# Fitting a nanobody to a WYL domain-containing protein

The site on this WYL domain-containing protein from Chloroflexota posed a problem of shape and polarity. Its strands and loops offered mostly aliphatic side chains, interspersed with polar groups that are costly to bury without a partner.

Target sequence: MVSASEADAIIAEHKVIAVNLRWSRDGRNYRLDAAVLSLESGHMLRLRGFVGRTNRSLAVLFENTPIRKYTVHDRHRDPVSREVIRQPHKHYWDDDWQDKRVYIPDDIRTGDPNEELLDFLAECNIELNGRYLPGTFRELSMP

Starting nanobody sequence: QVQLQESGGGLVQAGGSLRLSCAASGNTFSTDMYGWYRQAPGKEREFVAAIFSNGGTVYADSVKGRFTISRDNAKNTVYLQMNSLKPEDTAVYYCASIESEYWGQGTQVTVSS

Structure prediction before any mutation:
């Protein structure tokens, strides 16, 4: 099990994605999945993304545990403050509440999933050592 | 699915050298990242080295300058050349496919003083 301090340490490490990064269609939705390697520790991580009509998310996972997560249009109640958060927000790992703790980001440009992905990579200290192939998300915008 | 088989471990005196091999099965070898990890008794598994599909490499600080990771795409094999071995290098060494998170069964390296 990952502790909060361990999760924060992994997020702070320099990490790399060594392949081209692109969105794949899943019905009317879009998904993204890539291996991420922590350069100093060698931890094997996953980057996962989802874009749907009503919500989207990005996550970094270690041992199938989301140690950082960004969501849009998800309704979430912070278990410590008990505040209901309806705006784009990020989740972080907490030993008592796991990935249920949230905060409202000021370092991610919201609105365009392509910009959100690039800002999320930067916030998680992930270098893309390949090409990013932007999504057009055409199935979401069609009447 | 990837299968990984390590070989080349053994007993060696401090200051000596060994070369580990990791044979990978499957037809995705050239596009995958591979790594070597090691685990000493009573300790957590630790990172040793990784090699990217484009040939770039990264090393743990404890092995920099002494160990070299390489790959031979024609043989679907990853190597770890270990020079200037120290007793603290004693461990089971594991090859891993980083993209798929598959692990080999490990090969024992023992460095005697």
């Amino acid at each position: 099990m990952v502790s909060a301090s361990e999760a924060d340490a992994i997020i702070a490490e320099h990490k790399v994605i060594a392949v081209n990064l692109r969105w794949s269609r899943d019905g009317r939705n879009y998904r993204l999945d890539a291996a991420v390697l922590s350069l100093e520790s060698g931890h094997m991580l996953r980057l996962r993304g989802f874009v749907g009509r009503t919500n989207r998310s990005l996550a970094v996972l270690f041992e199938n545990t989301p140690i950082r997560k960004y969501t849009v249009h998800d309704r979430h109640r912070d278990p410590v403050s008990r505040e209901v958060i309806r705006q784009p927000h990020k989740h972080y790992w907490d030993d008592d509440w796991q990935d249920k703790r949230v905060y409202i980001p000021d370092d991610i440009r919201t609105g365009d999933p392509n910009e959100e992905l690039l800002d999320f990579l930067a916030e998680c200290n992930i270098e893309l050592n390949g090409r990013y192939l932007p999504g057009t998300f055409r199935e979401l915008s069609m009447p | 699915q990837v299968q990984l088989q390590e070989s080349g471990g053994g007993l060696v005196q401090a200051g000596g050298s060994l070369r580990l091999s990791c044979a990978a099965s499957g037809n995705t070898f050239s596009t995958d990242m591979y790594g070597w990890y090691r685990q000493a008794p009573g300790k957590e598994r630790e990172f040793v080295a990784a090699i990217f599909s484009n040939g770039g490499t990264v090393y743990a600080d404890s092995v920099k300058g002494r160990f070299t990771i390489s790959r031979d795409n024609a043989k679907n094999t990853v190597y770890l050349q270990m020079n200037s071995l120290k007793p603290e290098d004693t461990a089971v060494y594991y090859c891993a496919s980083i993209e798929s998170e598959y692990w080999g069964q490990g090969t024992q390296v023992t460095v005697s003083s």

All structures and changes in binding described here were computed, not measured. Numbering runs sequentially along each chain, without an antibody scheme. Every substitution was made in the binder, and each variant was compared with the template, the best design up to that point.

## F to S at position 52, V to I at position 58

In CDR2, the binder's F52 lay against target V16 and A18, and its V58 against target L39. This variant was predicted to bind far worse. It could not be placed reliably, perhaps because serine left a nonpolar patch uncovered.

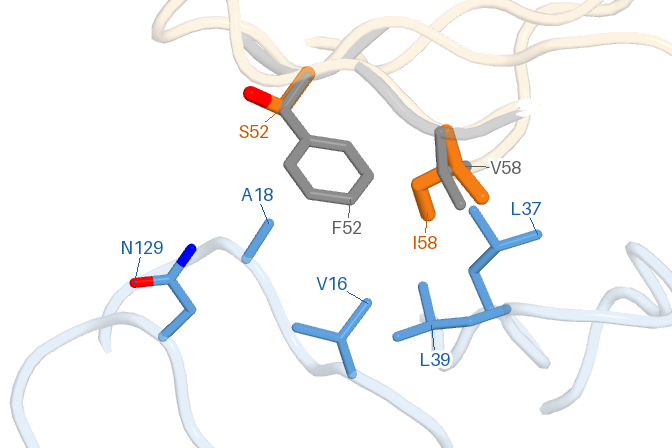
S52 and I58 are overlaid on the earlier pose near target V16, A18 and L39, with old side chains gray, new ones orange and target residues blue. These views use one predicted model apiece and draw its polar contacts as dashes; the discussion ignores those that don't recur across predictions.

## A to I at position 96, E to L at position 99

In CDR3, A96 grazed target M44, while E99 rested on target A35 and hydrogen-bonded through its backbone to target R46. When these substitutions were modeled, the complex was greatly destabilized. No dependable pose emerged; crowding or lost polarity could have been responsible.

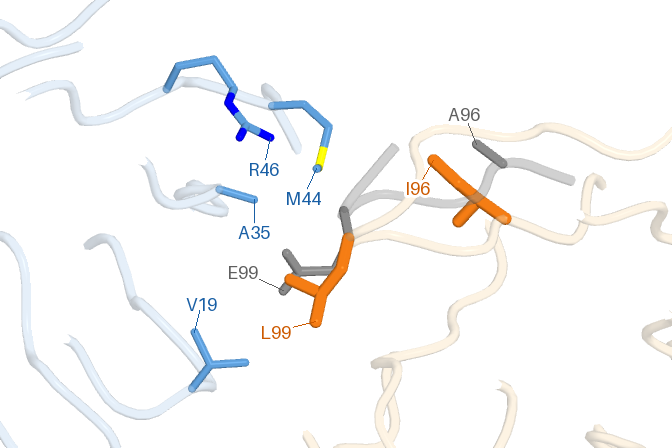
I96 and L99 are shown with target A35, M44 and R46.

## E to F at position 99, E to W at position 101

Binder E99 met target A35 and R46, and binder E101 leaned on target M44. With both replaced, the binder appeared in the model to bind far less tightly. Its placement was again uncertain, and two large aromatics may have been too bulky.

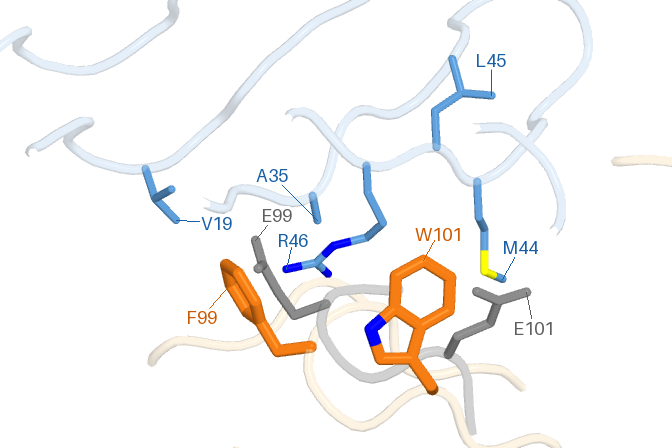
F99 and W101 are overlaid on the earlier pose near target A35, M44 and R46.

## V to S at position 58, E to D at position 99

Binder V58 contacted target L39, and binder E99 target A35 and R46. This variant's predicted affinity was higher, and it became the template. S58 only brushed L39, D99 kept both contacts, and binder M33 gained one with A35. Shorter side chains may have allowed closer seating, though neither was tested alone.

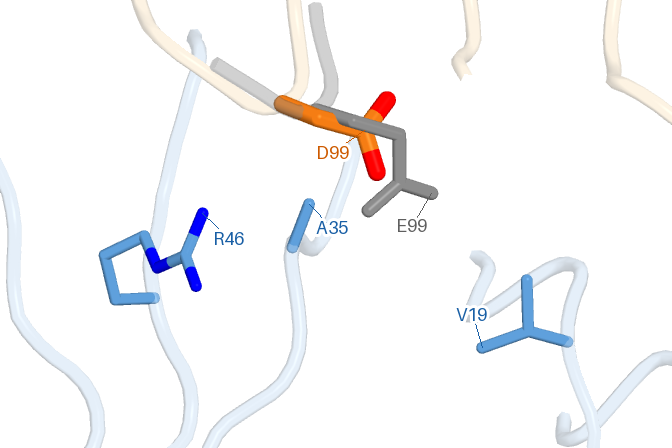
The E to D substitution at position 99 is shown with target V19, A35 and R46.

## N to D at position 54, D to Q at position 99

Binder N54 skimmed target A18 and N129, while binder D99 held target A35 and R46. With these substitutions, computed affinity fell. Q99 added contact with target V19 and a hydrogen bond to A35's backbone, but D54 made no lasting contact and binder M33 lost A35. The losses may have outweighed the gains.

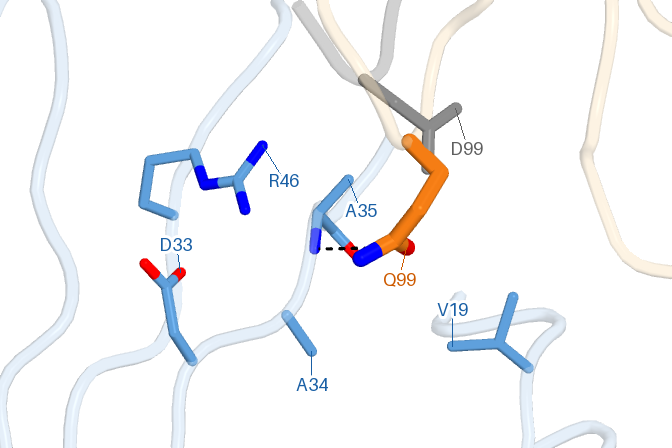
The D to Q substitution at position 99 is shown with target V19, A35 and R46.

## T to I at position 31, D to E at 32, S to V at 58, E to K at 101

Binder T31 and S58 lightly touched target V19 and L39 respectively, D32 had no steady partner, and E101 met target M44. On this prediction, the substitutions would make binding much weaker. The pose shifted: E32 formed a salt bridge with target R46 and V58 met target V16 and L39, but I31 and K101 were disengaged. Binder Y37 lost its packing and hydrogen bond with target G42, plausibly the costliest change.

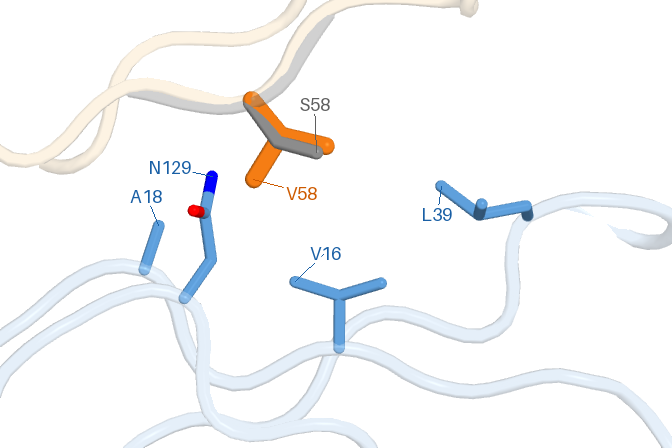
The S to V substitution at position 58 is shown near target V16 and L39, with the old binder overlaid on the new pose.

## I to V at position 98, D to Q at position 99

Binder I98 bridged target L37 and M44, and binder D99 met target A35 and R46. This variant was predicted to bind worse. Q99 preserved both contacts, but V98 reached only M44, suggesting that the shorter side chain left a gap in this setting.

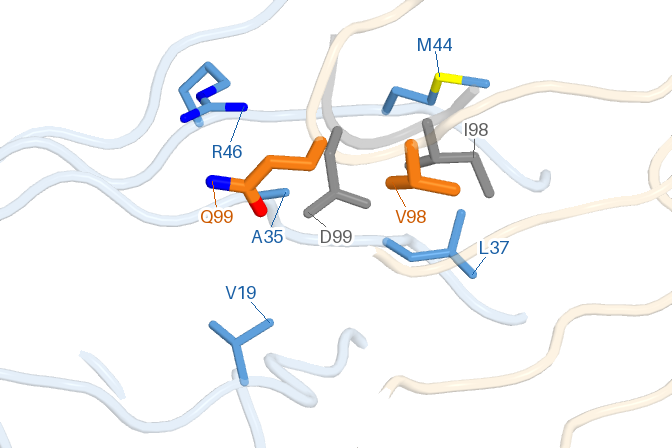
V98 and Q99 are shown with target A35, L37, M44 and R46.

## F to H at position 52, S to W at position 58

Binder F52 covered target V16, A18 and L39, the last of which binder S58 grazed. In the model, the complex was strongly destabilized. H52 lay against target A18 and V19, and W58 took over phenylalanine's former partners. Binder M33 and D99 both lost target A35, so the bulky indole may have disturbed the fit.

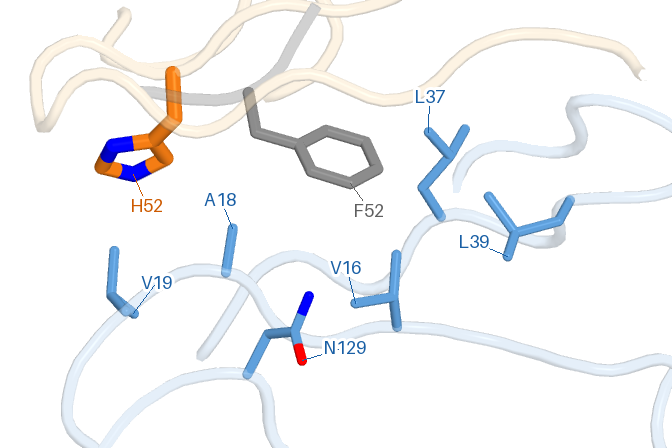
The F to H substitution at position 52 is shown with target V16, A18, V19 and L39.

## F to L at position 52, I to V at 98, D to Q at 99, E to D at 101

Binder F52 covered target V16, A18 and L39, while the three CDR3 residues together met target A35, L37, M44 and R46. The resulting binder was predicted to bind more tightly and became the template. L52 made only glancing contacts, V98 reached both L37 and M44, and Q99 kept the backbone bond to R46. D101 stayed on M44, joined by binder A96. Since V98 and Q99 had fared worse as a pair, L52, D101 or both probably made the difference, perhaps by relieving crowding.

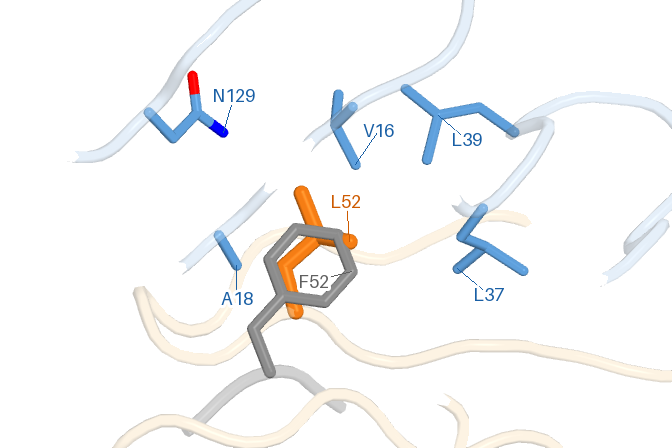
The F to L substitution at position 52 is shown with target V16, L37 and L39.

## L to R at position 52, A to Y at position 96

Binder L52 skimmed target V16, L37, L39 and N129, and binder A96 sat against target M44. This variant's predicted affinity was far lower. R52 gained a salt bridge with target E127 and a hydrogen bond to N129. However, binder V98 and D101 lost M44, and binder Q99 lost its bond to target R46. Y96, still on M44, may have wedged CDR3 away.

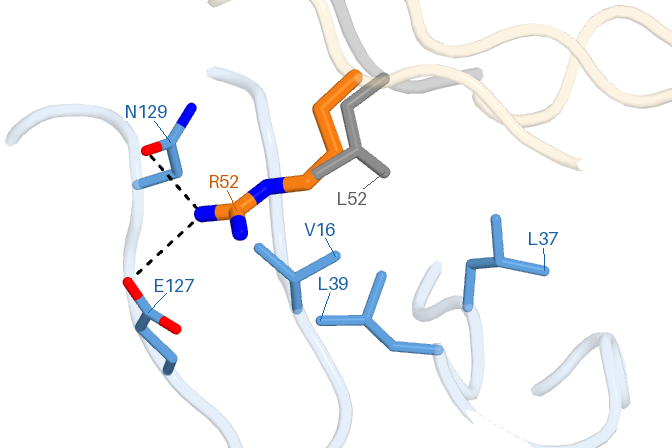
The L to R substitution at position 52 is shown with target L39, E127 and N129.

## S to R at position 97, D to S at position 101

Binder S97 grazed target M44, and binder D101 pressed against it. With these substitutions, modeled affinity dropped. R97 found no steady partner, S101 kept only faint contact, and binder Y37 lost M44 too. Poorer coverage of the methionine was a likely cause.

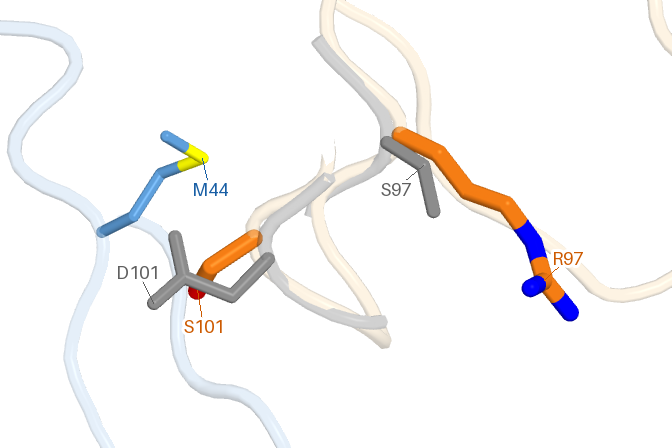
R97 and S101 are shown with target M44.

## L to S at position 52, S to L at position 53

Binder L52 lightly met target V16, L37, L39 and N129, and binder S53 brushed target A18. On this prediction, the exchange would weaken binding sharply. No reliable pose was found, as in the earlier variant with S52, hinting that this position needed a larger nonpolar side chain.

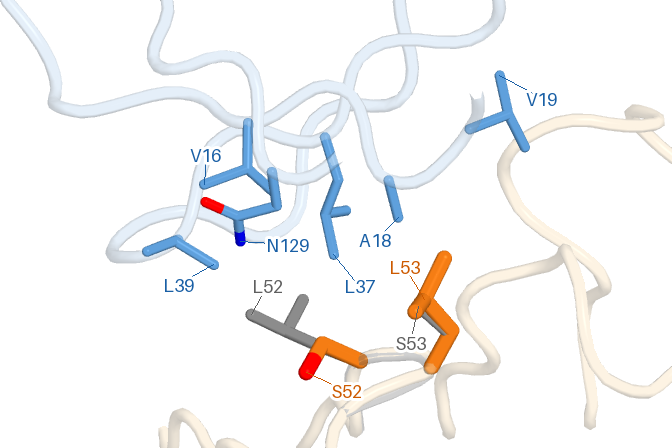
S52 and L53 are overlaid on the earlier pose near target V16, A18 and L39.

## T to L at position 31, S to P at position 53

Binder T31 skimmed target A18 and V19, and binder S53 just reached A18. This variant was predicted to bind better and became the template. P53 settled against A18, while L31 only grazed V19. Proline may have supplied nonpolar surface and stiffened CDR2, though its contribution was not isolated.

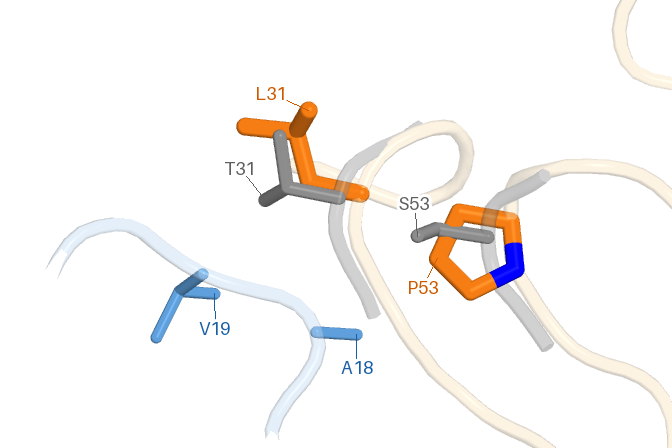
L31 and P53 are shown with target A18 and V19.

## G to S at position 56, S to D at position 100

Neither binder G56 nor S100 had a lasting target contact. When the substitutions were modeled, the complex was essentially unaffected, and the template was retained. Both new residues also stayed clear of the target, which probably explained the tolerance.

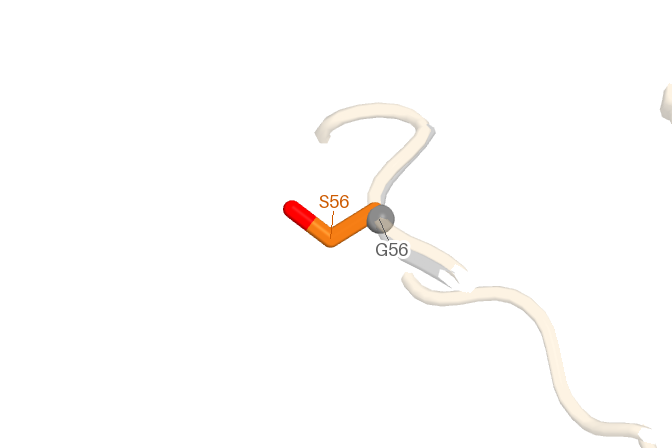
The G to S substitution at position 56 is shown, with no target residue close enough to draw.

## S to R at position 30, Y to F at position 34

In CDR1, neither S30 nor Y34 engaged the target steadily. With both replaced, the modeled binder appeared to bind about as tightly, and the template stood. R30 and F34 likewise found no partner, so they presumably had little to add.

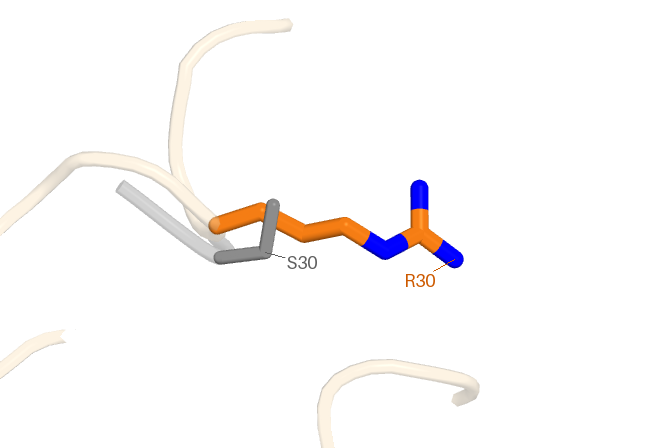
The S to R substitution at position 30 is shown, with no target residue close enough to draw.

## N to D at position 54, G to S at position 56

Binder N54 brushed target N129, and binder G56 had no steady contact. Predicted affinity was about the same, leaving the template unchanged. D54 still brushed N129 and S56 remained free. Binder F47 lost contact with target E40, apparently at little cost.

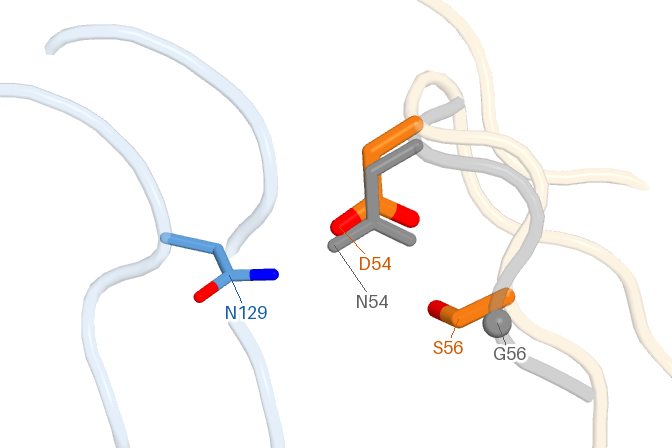
D54 and S56 are shown with target N129.

## The best design and what the predictions favor

The best design carried L31, L52, P53, S58, V98, Q99 and D101. It was predicted to bind far better than the starting nanobody, with a confidently modeled interface.

Final sequence: QVQLQESGGGLVQAGGSLRLSCAASGNTFSLDMYGWYRQAPGKEREFVAAILPNGGTSYADSVKGRFTISRDNAKNTVYLQMNSLKPEDTAVYYCASVQSDYWGQGTQVTVSS

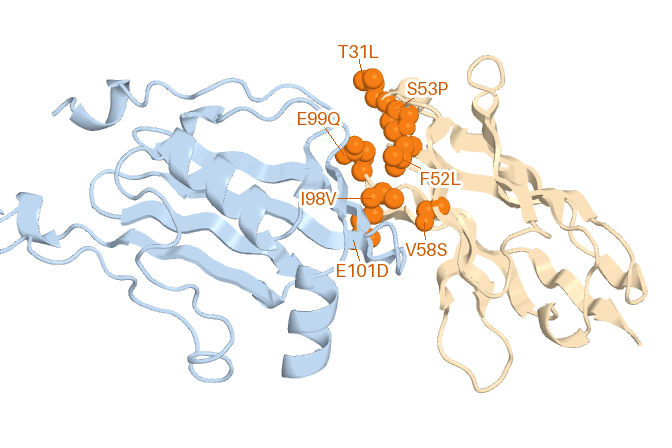
The final complex is shown with the target pale blue, the binder pale orange and side chains that differ from the start as orange spheres.

The predictions favored close coverage of target M44, supplied by binder Y37, A96, V98, D101 and W103. Binder M33 and V98 covered target L37, binder M33 and P53 met target A18, and binder F47 lay along target E40, S41 and G42. Hydrogen bonds ran from binder Y37 and S58 to the backbones of target G42 and L39 respectively, and from binder Q99's backbone to target R46.

On the binder, the favored pattern was a medium nonpolar side chain at 52, proline at 53, small residues at 58 and 96, a branched aliphatic at 98, a polar residue at 99 and an acid at 101. Because substitutions came in groups, these preferences remain inferences. The predictions argued against serine at 52, bulk at 58 or 96, large hydrophobes at 99, and salt bridges gained at the expense of the contacts with target G42, M44 and R46.